Mutating a nanobody against the SsaALP peptidase domain

The target was the peptidase C51 domain of the probable autolysin SsaALP from Staphylococcus aureus.

Target sequence: TPTATTGSNGNASSFNHQNLYTAGQCTWYVFDRRAQAGSPISTYWSDAKYWAGNAANDGYQVNNTPSVGSIMQSTPGPYGHVAYVERVNGDGSILISEMNYTYGPYNMNYRTIPASEVSSYAFIH

Starting nanobody, numbered sequentially along its chain: QVQLQESGGGLVQAGGSLRLSCAASGRTSSIVSTGWYRQAPGKEREFVATIHWFGLIYYADSVKGRFTISRDNAKNTVYLQMNSLKPEDTAVYYCAAMVLEEDEETEEGETIEYWGQGTQVTVSS

Co-folded model of the target and the binder:
């Protein structure tokens, strides 16, 4: 169980800014969801495909192991995609929430990522 | 299963107000978000506003500052307060609920959409 807040130790100025990600997009949703959960992130990480690298540069832990509240990053298409991990199931699968994946901008969905696929994604803690 | 019933539509003069209601019944504890969409004749259905179970609220740019979405959990009802109405707001307004459907044994989940029948809003000049 982590005892330190990621945003309060190294990136406080990044967490006081408005959400500057494009409204209705996956990045915009995940920024707000992290803030709502008390684990804010930078508004300056650019397209989703760059988030793992930019998060690591800002001192966030990035690996291939999910945790509740972590960000799942994938790299499909020209911009990539990010989602929020809502639950890690007993069999190693995860339930994620995301926006602009199934139903277009502003529309969220949930889906389960099979355990066999989980290690192929980056997770930002 | 979830059933949605919209009410509150009608004819109103430009500049006026209406409050739409979306009453949910059935397995309402599985609803993770409720939103409003609208469709004018000859146009595609467009997003208006959504409220998520964890409190995040989003609005389309065209309605920001004029429309307010809210939720009364005791009544299982989501409201759309529409102020400063314009003729451009004329449309059939639909309520939609995003429901997390989970398999009890595997904990696999996915989002299922349920839609109401729609309520007509007509704004005259």
């Amino acid at each position: 169980t982590p005892t330190a807040t990621t945003g309060s130790n190294g990136n406080a100025s990044s967490f006081n800014h408005q959400n500057l990600y494009t409204a209705g997009q996956c990045t915009w949703y995940v920024f707000d969801r992290r803030a709502q959960a008390g684990s804010p992130i930078s508004t300056y990480w650019s397209d989703a495909k760059y988030w793992a690298g930019n998060a690591a540069n800002d001192g966030y832990q990035v690996n291939n192991t999910p945790s509740v509240g972590s960000i799942m990053q994938s790299t499909p298409g020209p911009y990539g995609h990010v989602a929020y991990v809502e639950r890690v199931n007993g069999d190693g699968s995860i339930l994620i929430s995301e926006m602009n994946y199934t139903y277009g901008p502003y529309n969220m969905n949930y889906r389960t990522i099979p355990a066999s696929e989980v290690s192929s994604y980056a997770f930002i803690h | 299963q979830v059933q949605l019933q919209e009410s509150g539509g009608g004819l109103v003069q430009a500049g006026g107000s209406l409050r739409l209601s979306c009453a949910a019944s059935g397995r309402t504890s599985s609803i993770v978000s409720t939103g409003w969409y609208r469709q004018a004749p000859g146009k595609e259905r467009e997003f208006v506003a959504t409220i998520h179970w964890f409190g995040l609220i989003y609005y389309a740019d065209s309605v920001k500052g004029r429309f307010t979405i809210s939720r009364d959990n005791a009544k299982n009802t989501v409201y759309l307060q529409m102020n400063s109405l314009k003729p451009e707001d004329t449309a059939v307004y639909y309520c939609a609920a995003m429901v997390l459907e989970e398999d009890e044994e595997t904990e696999e989940g996915e989002t299922i959409e349920y839609w109401g029948q729609g309520t007509q809003v007509t704004v005259s000049s």

All structures and binding outcomes described here were predictions, with no laboratory measurements behind them.

The first variant, p.His52Leu/p.Glu113Met, ranked better than the starting nanobody. In CDR2, Leu52 kept the histidine's contact with target Met108 and also reached target Tyr29. In CDR3, Met113 lay against target Tyr103, as the glutamate had. Nearby, binder Tyr58 gained a hydrogen bond to target Asp32. Leucine plausibly suited its aromatic and methionine neighbours better than a polar imidazole did. Both mutations were kept in the parent sequence, the running best on which each subsequent variant was built.

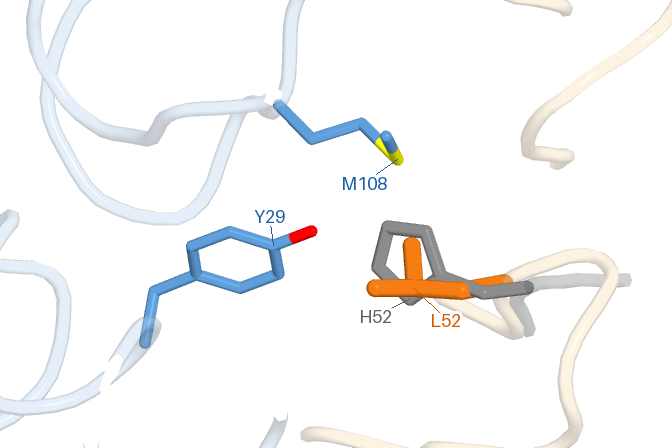
The p.His52Leu site, with the old side chain in gray, the new one in orange, and target Tyr29 and Met108 in blue. Here and below, any dashes link polar atoms that lie close in one sampled model; a bond that most other predictions lack is treated as absent in the text.

The variant p.Thr50Met/p.Gly109Gln/p.Thr111Tyr ranked far worse than the parent sequence and yielded no reliable model of the complex. Thr50 in CDR2 had only grazed target Tyr106, but Gly109 and Thr111 in CDR3 had hydrogen-bonded to the backbone of target Thr112 and Tyr110, respectively. Larger side chains may have prevented this close approach to the target strand.

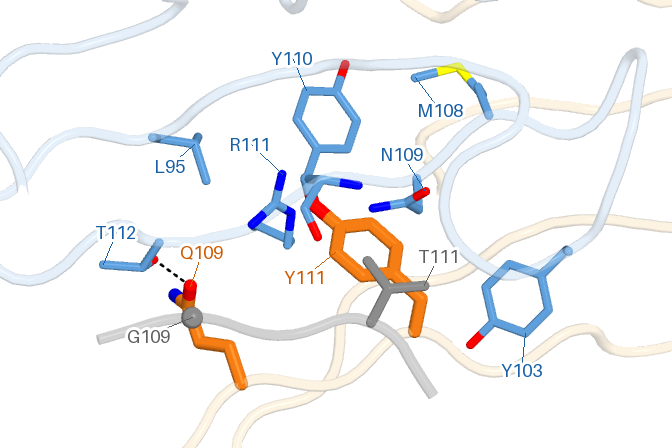
The p.Thr111Tyr and p.Gly109Gln sites beside target Tyr103, Asn109, Tyr110 and Thr112.

Next, p.Val32Trp/p.Ile112Tyr was predicted to be severely damaging, and the nanobody could not be placed with confidence. Val32 in CDR1 had rested on target Met108 and Tyr110, whereas Ile112 in CDR3 had scarcely reached target Tyr103. An indole may have been too large for the valine's space, although neither mutation was tested alone.

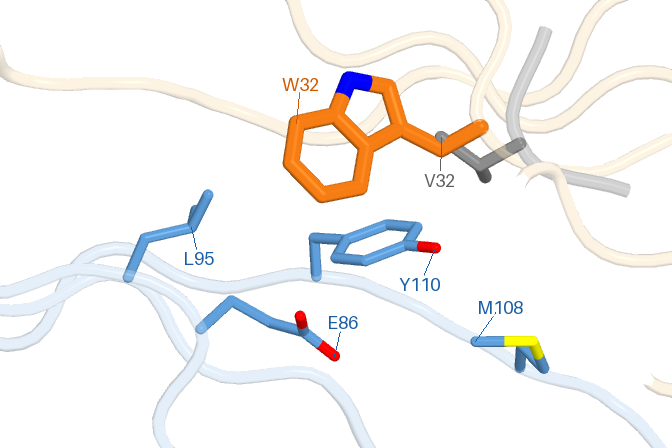
The p.Val32Trp site with target Glu86, Leu95, Met108 and Tyr110.

The pair p.Ser33Leu/p.Ile112Tyr also ranked far worse. Leu33 in CDR1 still touched target Met108, while binder Tyr112 found no lasting partner. Binder Leu52 and Phe54 both lost target Tyr29, and binder Leu100 lost target Tyr110, suggesting that the added bulk disturbed neighbouring packing.

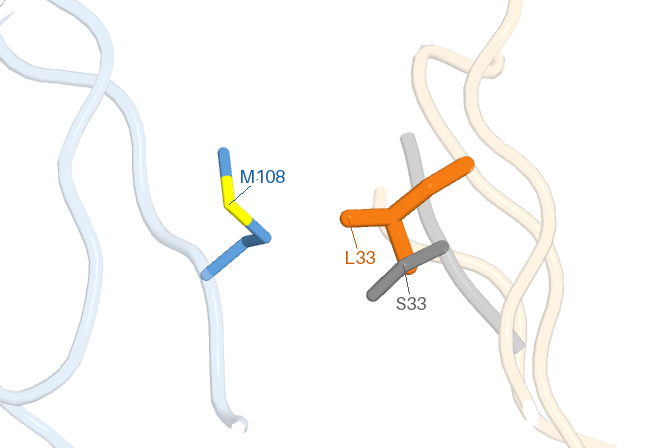
The p.Ser33Leu site next to target Met108.

A steep fall in rank followed p.Leu56Gln/p.Met98Glu/p.Thr111Phe, for which no dependable binding geometry emerged. Leu56 in CDR2 had contacted target Asp32, and Met98 in CDR3 had lain against target Tyr103 and Asn107. Glutamate may have been costly to bury there, and phenylalanine lacked the hydroxyl with which binder Thr111 had bonded to the target backbone.

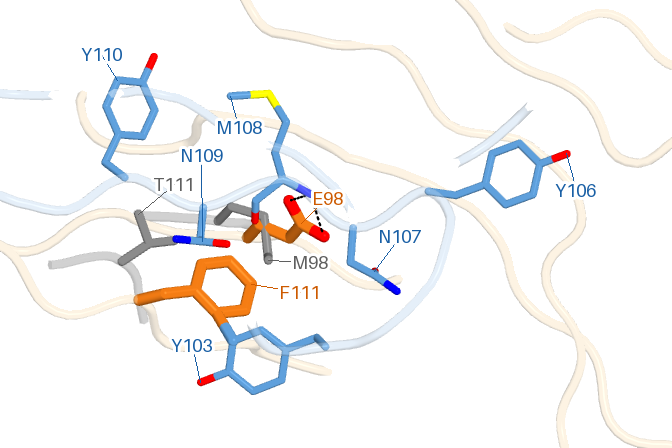
The p.Thr111Phe and p.Met98Glu sites with target Tyr103, Asn107, Asn109 and Tyr110.

The CDR3 variant p.Met98Trp/p.Leu100Arg/p.Glu107Asp was predicted to be highly damaging and likewise gave no trustworthy complex. Binder Leu100 had packed against target Tyr110, and binder Glu107 against target Asn89. Arginine would have brought positive charge near target Arg87, and tryptophan needed more room than methionine, but the individual effects could not be separated.

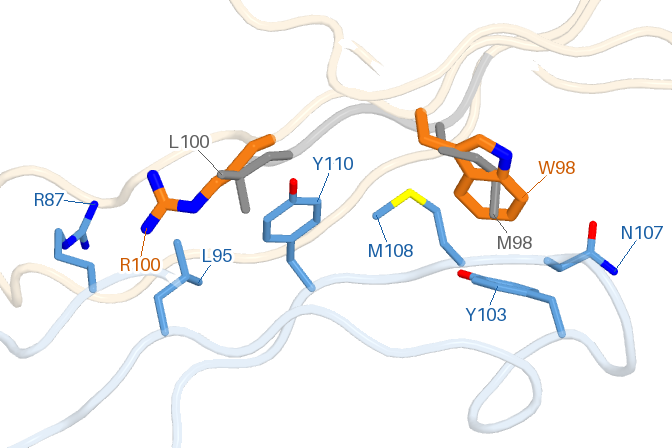
The p.Leu100Arg and p.Met98Trp sites with target Arg87, Tyr103, Asn107 and Tyr110.

With p.Ser33Ala/p.Leu52Phe, the nanobody ranked far worse. Ala33 lost the serine's contact with target Met108, while Phe52 added target Tyr110 to the leucine's partners. The nanobody shifted, breaking the hydrogen bonds from its framework Tyr37 to target Asn107 and from its CDR2 Trp53 to target Tyr110. The larger ring may have gained local contact at the expense of the overall fit.

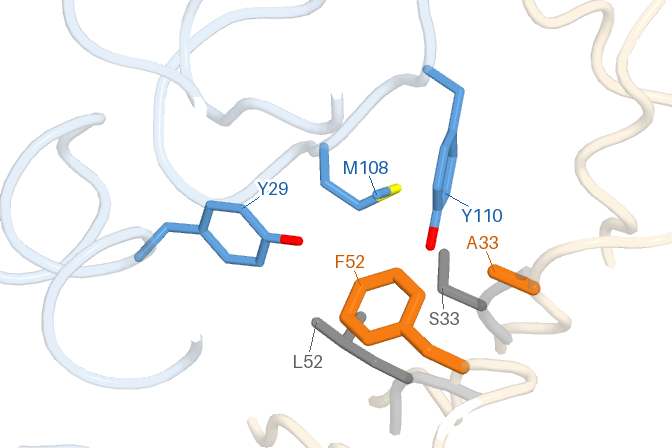
The p.Leu52Phe and p.Ser33Ala sites with target Tyr29, Met108 and Tyr110.

Substantial damage was predicted for p.Tyr58Met/p.Met98Trp. Met58 in CDR2 retained target Trp28 and Met99 and added Tyr106, but gave up the hydrogen bond to target Asp32. Binder Trp98 kept the methionine's partners, yet binder Ser33 lost target Met108 and binder Trp53 lost its bond to target Tyr110. Both variants containing Trp98 had fared badly, which suggested, without proving, that the indole was too large.

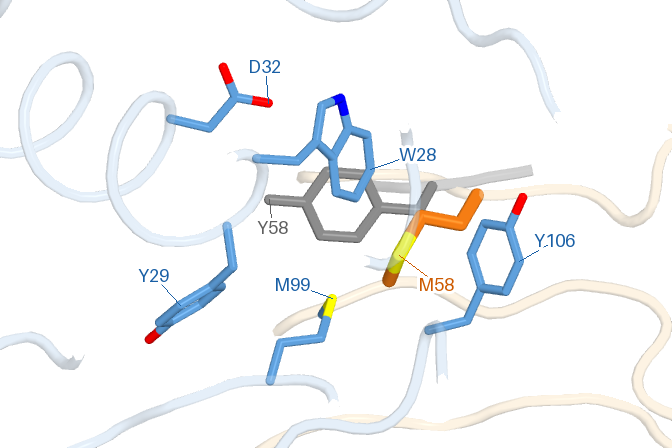
The p.Tyr58Met site among target Trp28, Asp32, Met99 and Tyr106.

The variant p.Ser33Met/p.Glu107Ser ranked far below the parent sequence. Met33 still met target Met108 and Ser107 still met target Asn89, but the backbone hydrogen bond to target Arg87 disappeared. The nanobody moved, and its Leu52 and Phe54 again left target Tyr29. Variants with leucine, alanine or methionine at binder position 33 had all ranked far worse, hinting that a small polar residue was preferred, although each carried a second mutation.

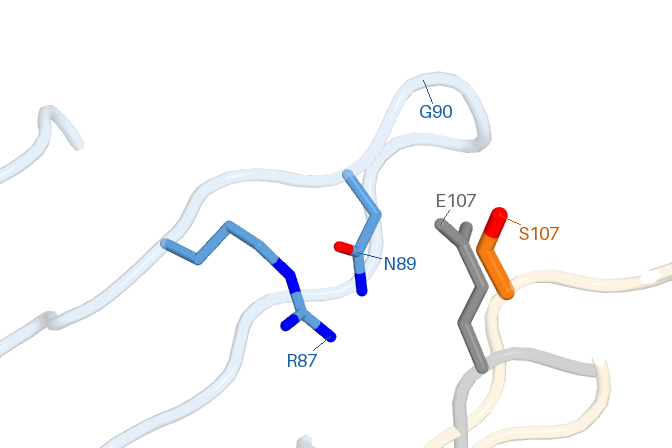
The p.Glu107Ser site beside target Arg87, Asn89 and Gly90.

The combination p.Leu100Trp/p.Glu107Leu/p.Thr111Gln ranked worse. Trp100 spread across target Leu95, Tyr110 and Arg111, and the backbone of Leu107 bonded to target Thr112 instead of Arg87. Gln111 hydrogen-bonded to target Thr102 but gave up the threonine's bonds to target Tyr103 and Tyr110. The new contacts apparently did not repay these losses, or the departure of binder Leu52 and Phe54 from target Tyr29.

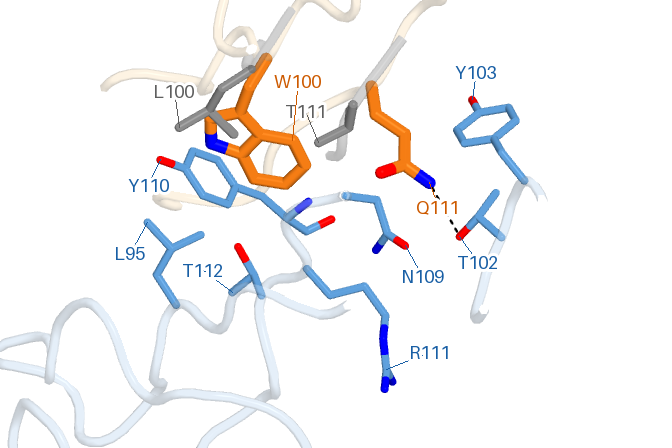
The p.Thr111Gln and p.Leu100Trp sites with target Leu95, Thr102, Tyr103, Tyr110 and Arg111.

The mutations p.Glu110Tyr/p.Met113Glu were predicted to be tolerated, leaving the rank about the same. Binder residue 110 only brushed target Tyr110 in either form, and the restored binder Glu113 still lay on target Tyr103. This suggested that Leu52 had mattered more than Met113 in the first variant. The parent sequence remained unchanged.

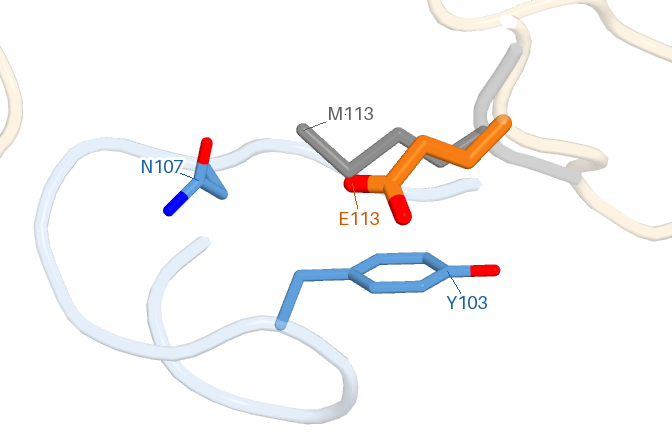
The p.Met113Glu site with target Tyr103 and Asn107.

The variant p.Leu56Val/p.Met98Phe/p.Glu108Thr was predicted to be advantageous and became the parent sequence. Val56 kept target Asp32, Phe98 kept target Tyr103 and Asn107, and Thr108 in CDR3 settled against target Thr112, which the glutamate had hardly reached. Binder Trp53 gained contact with target Arg33, and the backbone of binder Glu107 bonded to target Asn89. A phenyl ring may have complemented the target tyrosine without the bulk of tryptophan, but the gain belonged to the three mutations jointly.

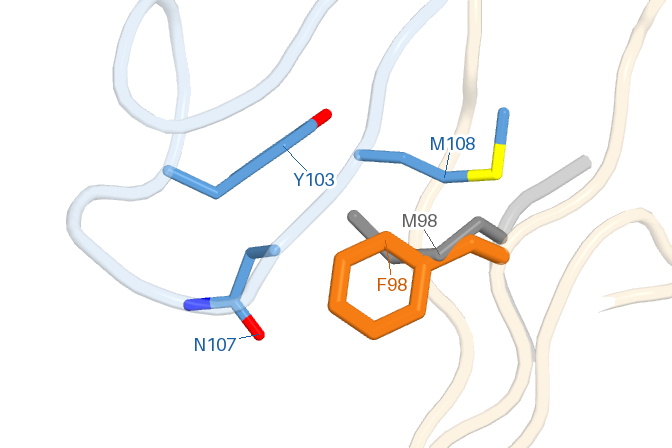
The p.Met98Phe site with target Tyr103, Asn107 and Met108.

Introducing p.Leu52Gly/p.Glu102Gln made the design rank far worse, and no convincing complex was obtained. Glycine removed the side chain that had packed against target Tyr29 and Met108. Glutamine removed the charge with which Glu102 in CDR3 had formed a salt bridge to target Arg87. Either loss could have been responsible.

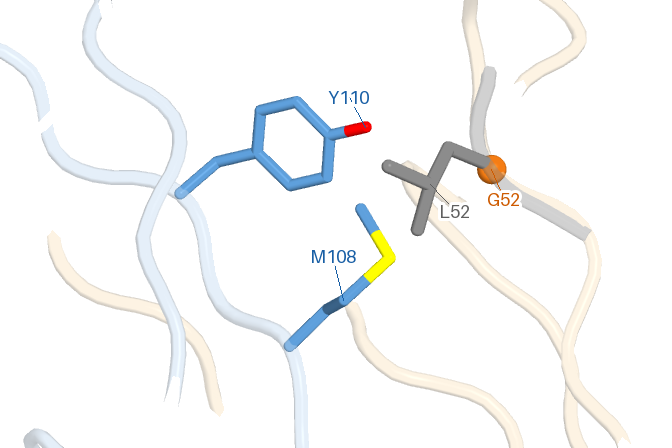
The p.Leu52Gly site with target Met108 and Tyr110, with the old binder superimposed on the new pose.

The variant p.Tyr58Ala/p.Glu105Asp ranked far better and was adopted as the parent sequence. Ala58 still touched target Trp28 and Tyr106, despite losing target Met99 and the hydrogen bond to target Asp32. Meanwhile, binder Phe54 gained target Asp32 and binder Val56 gained target Trp28. Residue 105 in CDR3 had no stable target contact before or after. Removing the tyrosine ring probably let CDR2 sit closer, although an indirect contribution from Asp105 could not be excluded.

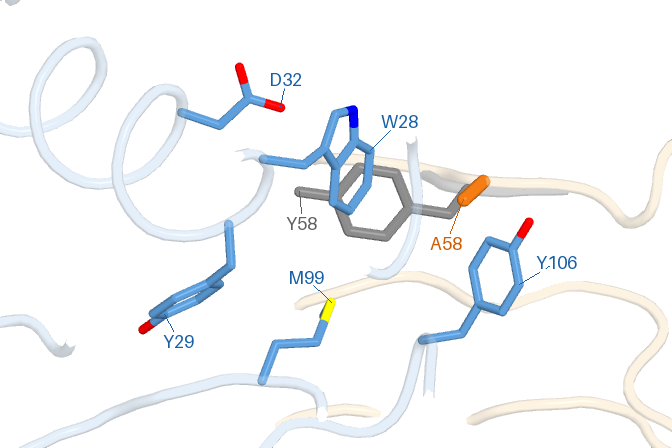
The p.Tyr58Ala site among target Trp28, Asp32, Met99 and Tyr106.

For p.Ser29Asp/p.Glu107Gly/p.Glu110Tyr, the rank was essentially unchanged, and the parent sequence was retained. Binder position 29 in CDR1 made no persistent contact, and position 110 remained peripheral. Gly107 preserved the backbone hydrogen bonds to target Arg87 and Asn89. It lost the glutamate's packing but also removed a negative charge near target Asp91, effects that may have cancelled.

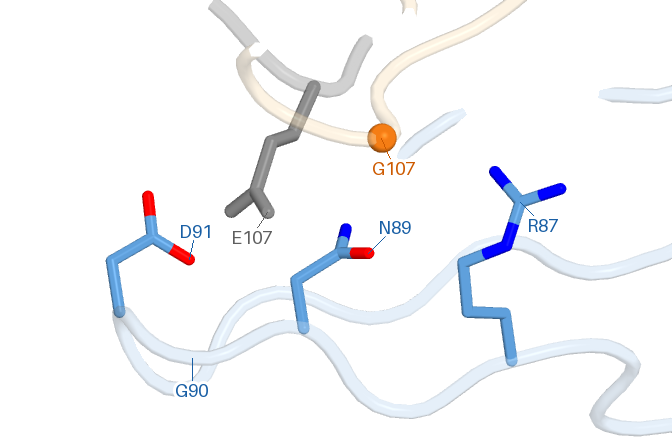
The p.Glu107Gly site beside target Arg87, Asn89, Gly90 and Asp91.

The CDR2 pair p.Trp53Ala/p.Phe54Trp was predicted to be strongly damaging. Trp53 had packed against target Arg33 and Met108 and hydrogen-bonded to target Tyr110, and alanine replaced none of this. Trp54 retained target Tyr29, Arg33 and Gln36 but lost Asp32. Enlarging one aromatic residue apparently could not compensate for removing its neighbour.

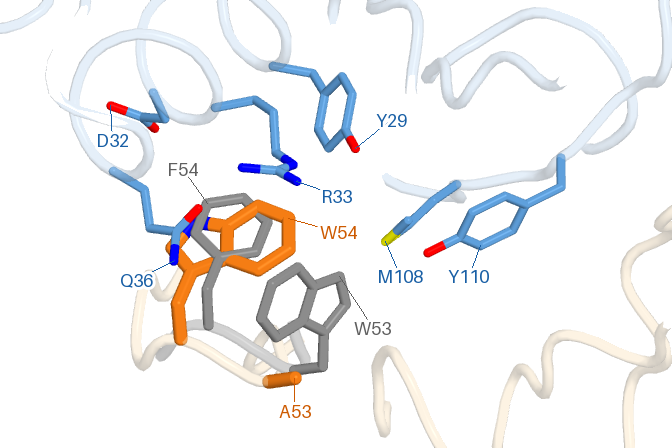
The p.Phe54Trp and p.Trp53Ala sites with target Tyr29, Asp32, Arg33, Gln36, Met108 and Tyr110.

The variant p.Ala58Tyr/p.Phe98Ile/p.Thr108Glu ranked far worse. Tyr58 hydrogen-bonded to target Trp28 and Asp32, while Ile98 and Glu108 kept their predecessors' partners. However, binder Val56 lost target Trp28, and binder Glu107 and Gly109 lost backbone bonds to target Asn89 and Thr112, respectively. This was consistent with tyrosine obstructing a closer fit despite its own hydrogen bonds, though the other mutations may have contributed.

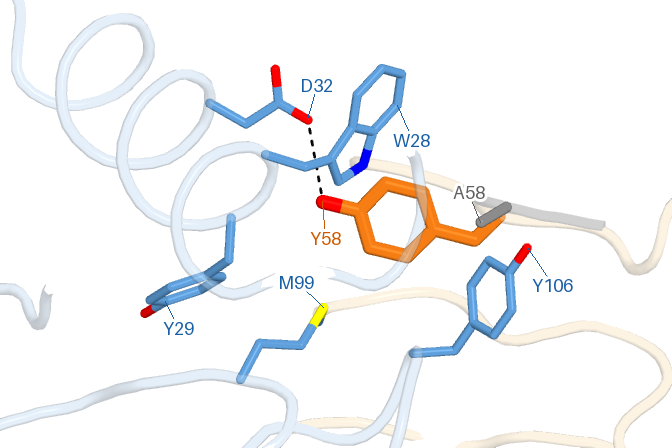
The p.Ala58Tyr site among target Trp28, Asp32, Met99 and Tyr106.

The best design overall carried p.His52Leu/p.Leu56Val/p.Tyr58Ala/p.Met98Phe/p.Glu105Asp/p.Glu108Thr/p.Glu113Met. It ranked far better than the starting nanobody, and its interface was predicted with confidence.

Final sequence: QVQLQESGGGLVQAGGSLRLSCAASGRTSSIVSTGWYRQAPGKEREFVATILWFGVIAYADSVKGRFTISRDNAKNTVYLQMNSLKPEDTAVYYCAAFVLEEDEDTETGETIMYWGQGTQVTVSS

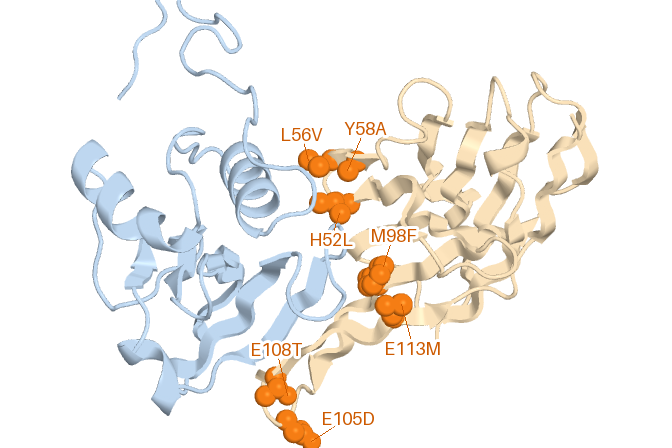
The whole final complex, with the target in pale blue, the binder in pale orange and the side chains that differ from the start as orange spheres.

The predictions favored a nanobody whose CDR2 fitted closely against the target helix bearing Trp28, Tyr29, Asp32, Arg33 and Gln36, and against nearby Met108. On the binder, this meant a medium-sized aliphatic Leu52, aromatic Trp53 and Phe54, and small Val56 and Ala58, supported by compact Val32 and Ser33 in CDR1. Framework Tyr37 and Phe47, which were never varied, met target Asn107 and Tyr106.

In CDR3, the favored arrangement placed Phe98 against target Tyr103, Leu100 against target Tyr110 and acidic Glu102 opposite target Arg87. Binder Thr108, Gly109 and Thr111 followed the target strand, the latter two through backbone hydrogen bonds, while binder positions 29, 107, 110 and 113 tolerated some change. Because mutations always came in groups, these preferences remained inferences. The predictions argued against added bulk at binder positions 32, 33, 58, 109 and 111, against glycine or phenylalanine at 52, against charge at 98 or 100, and against removing the Trp53 ring or the Glu102 charge.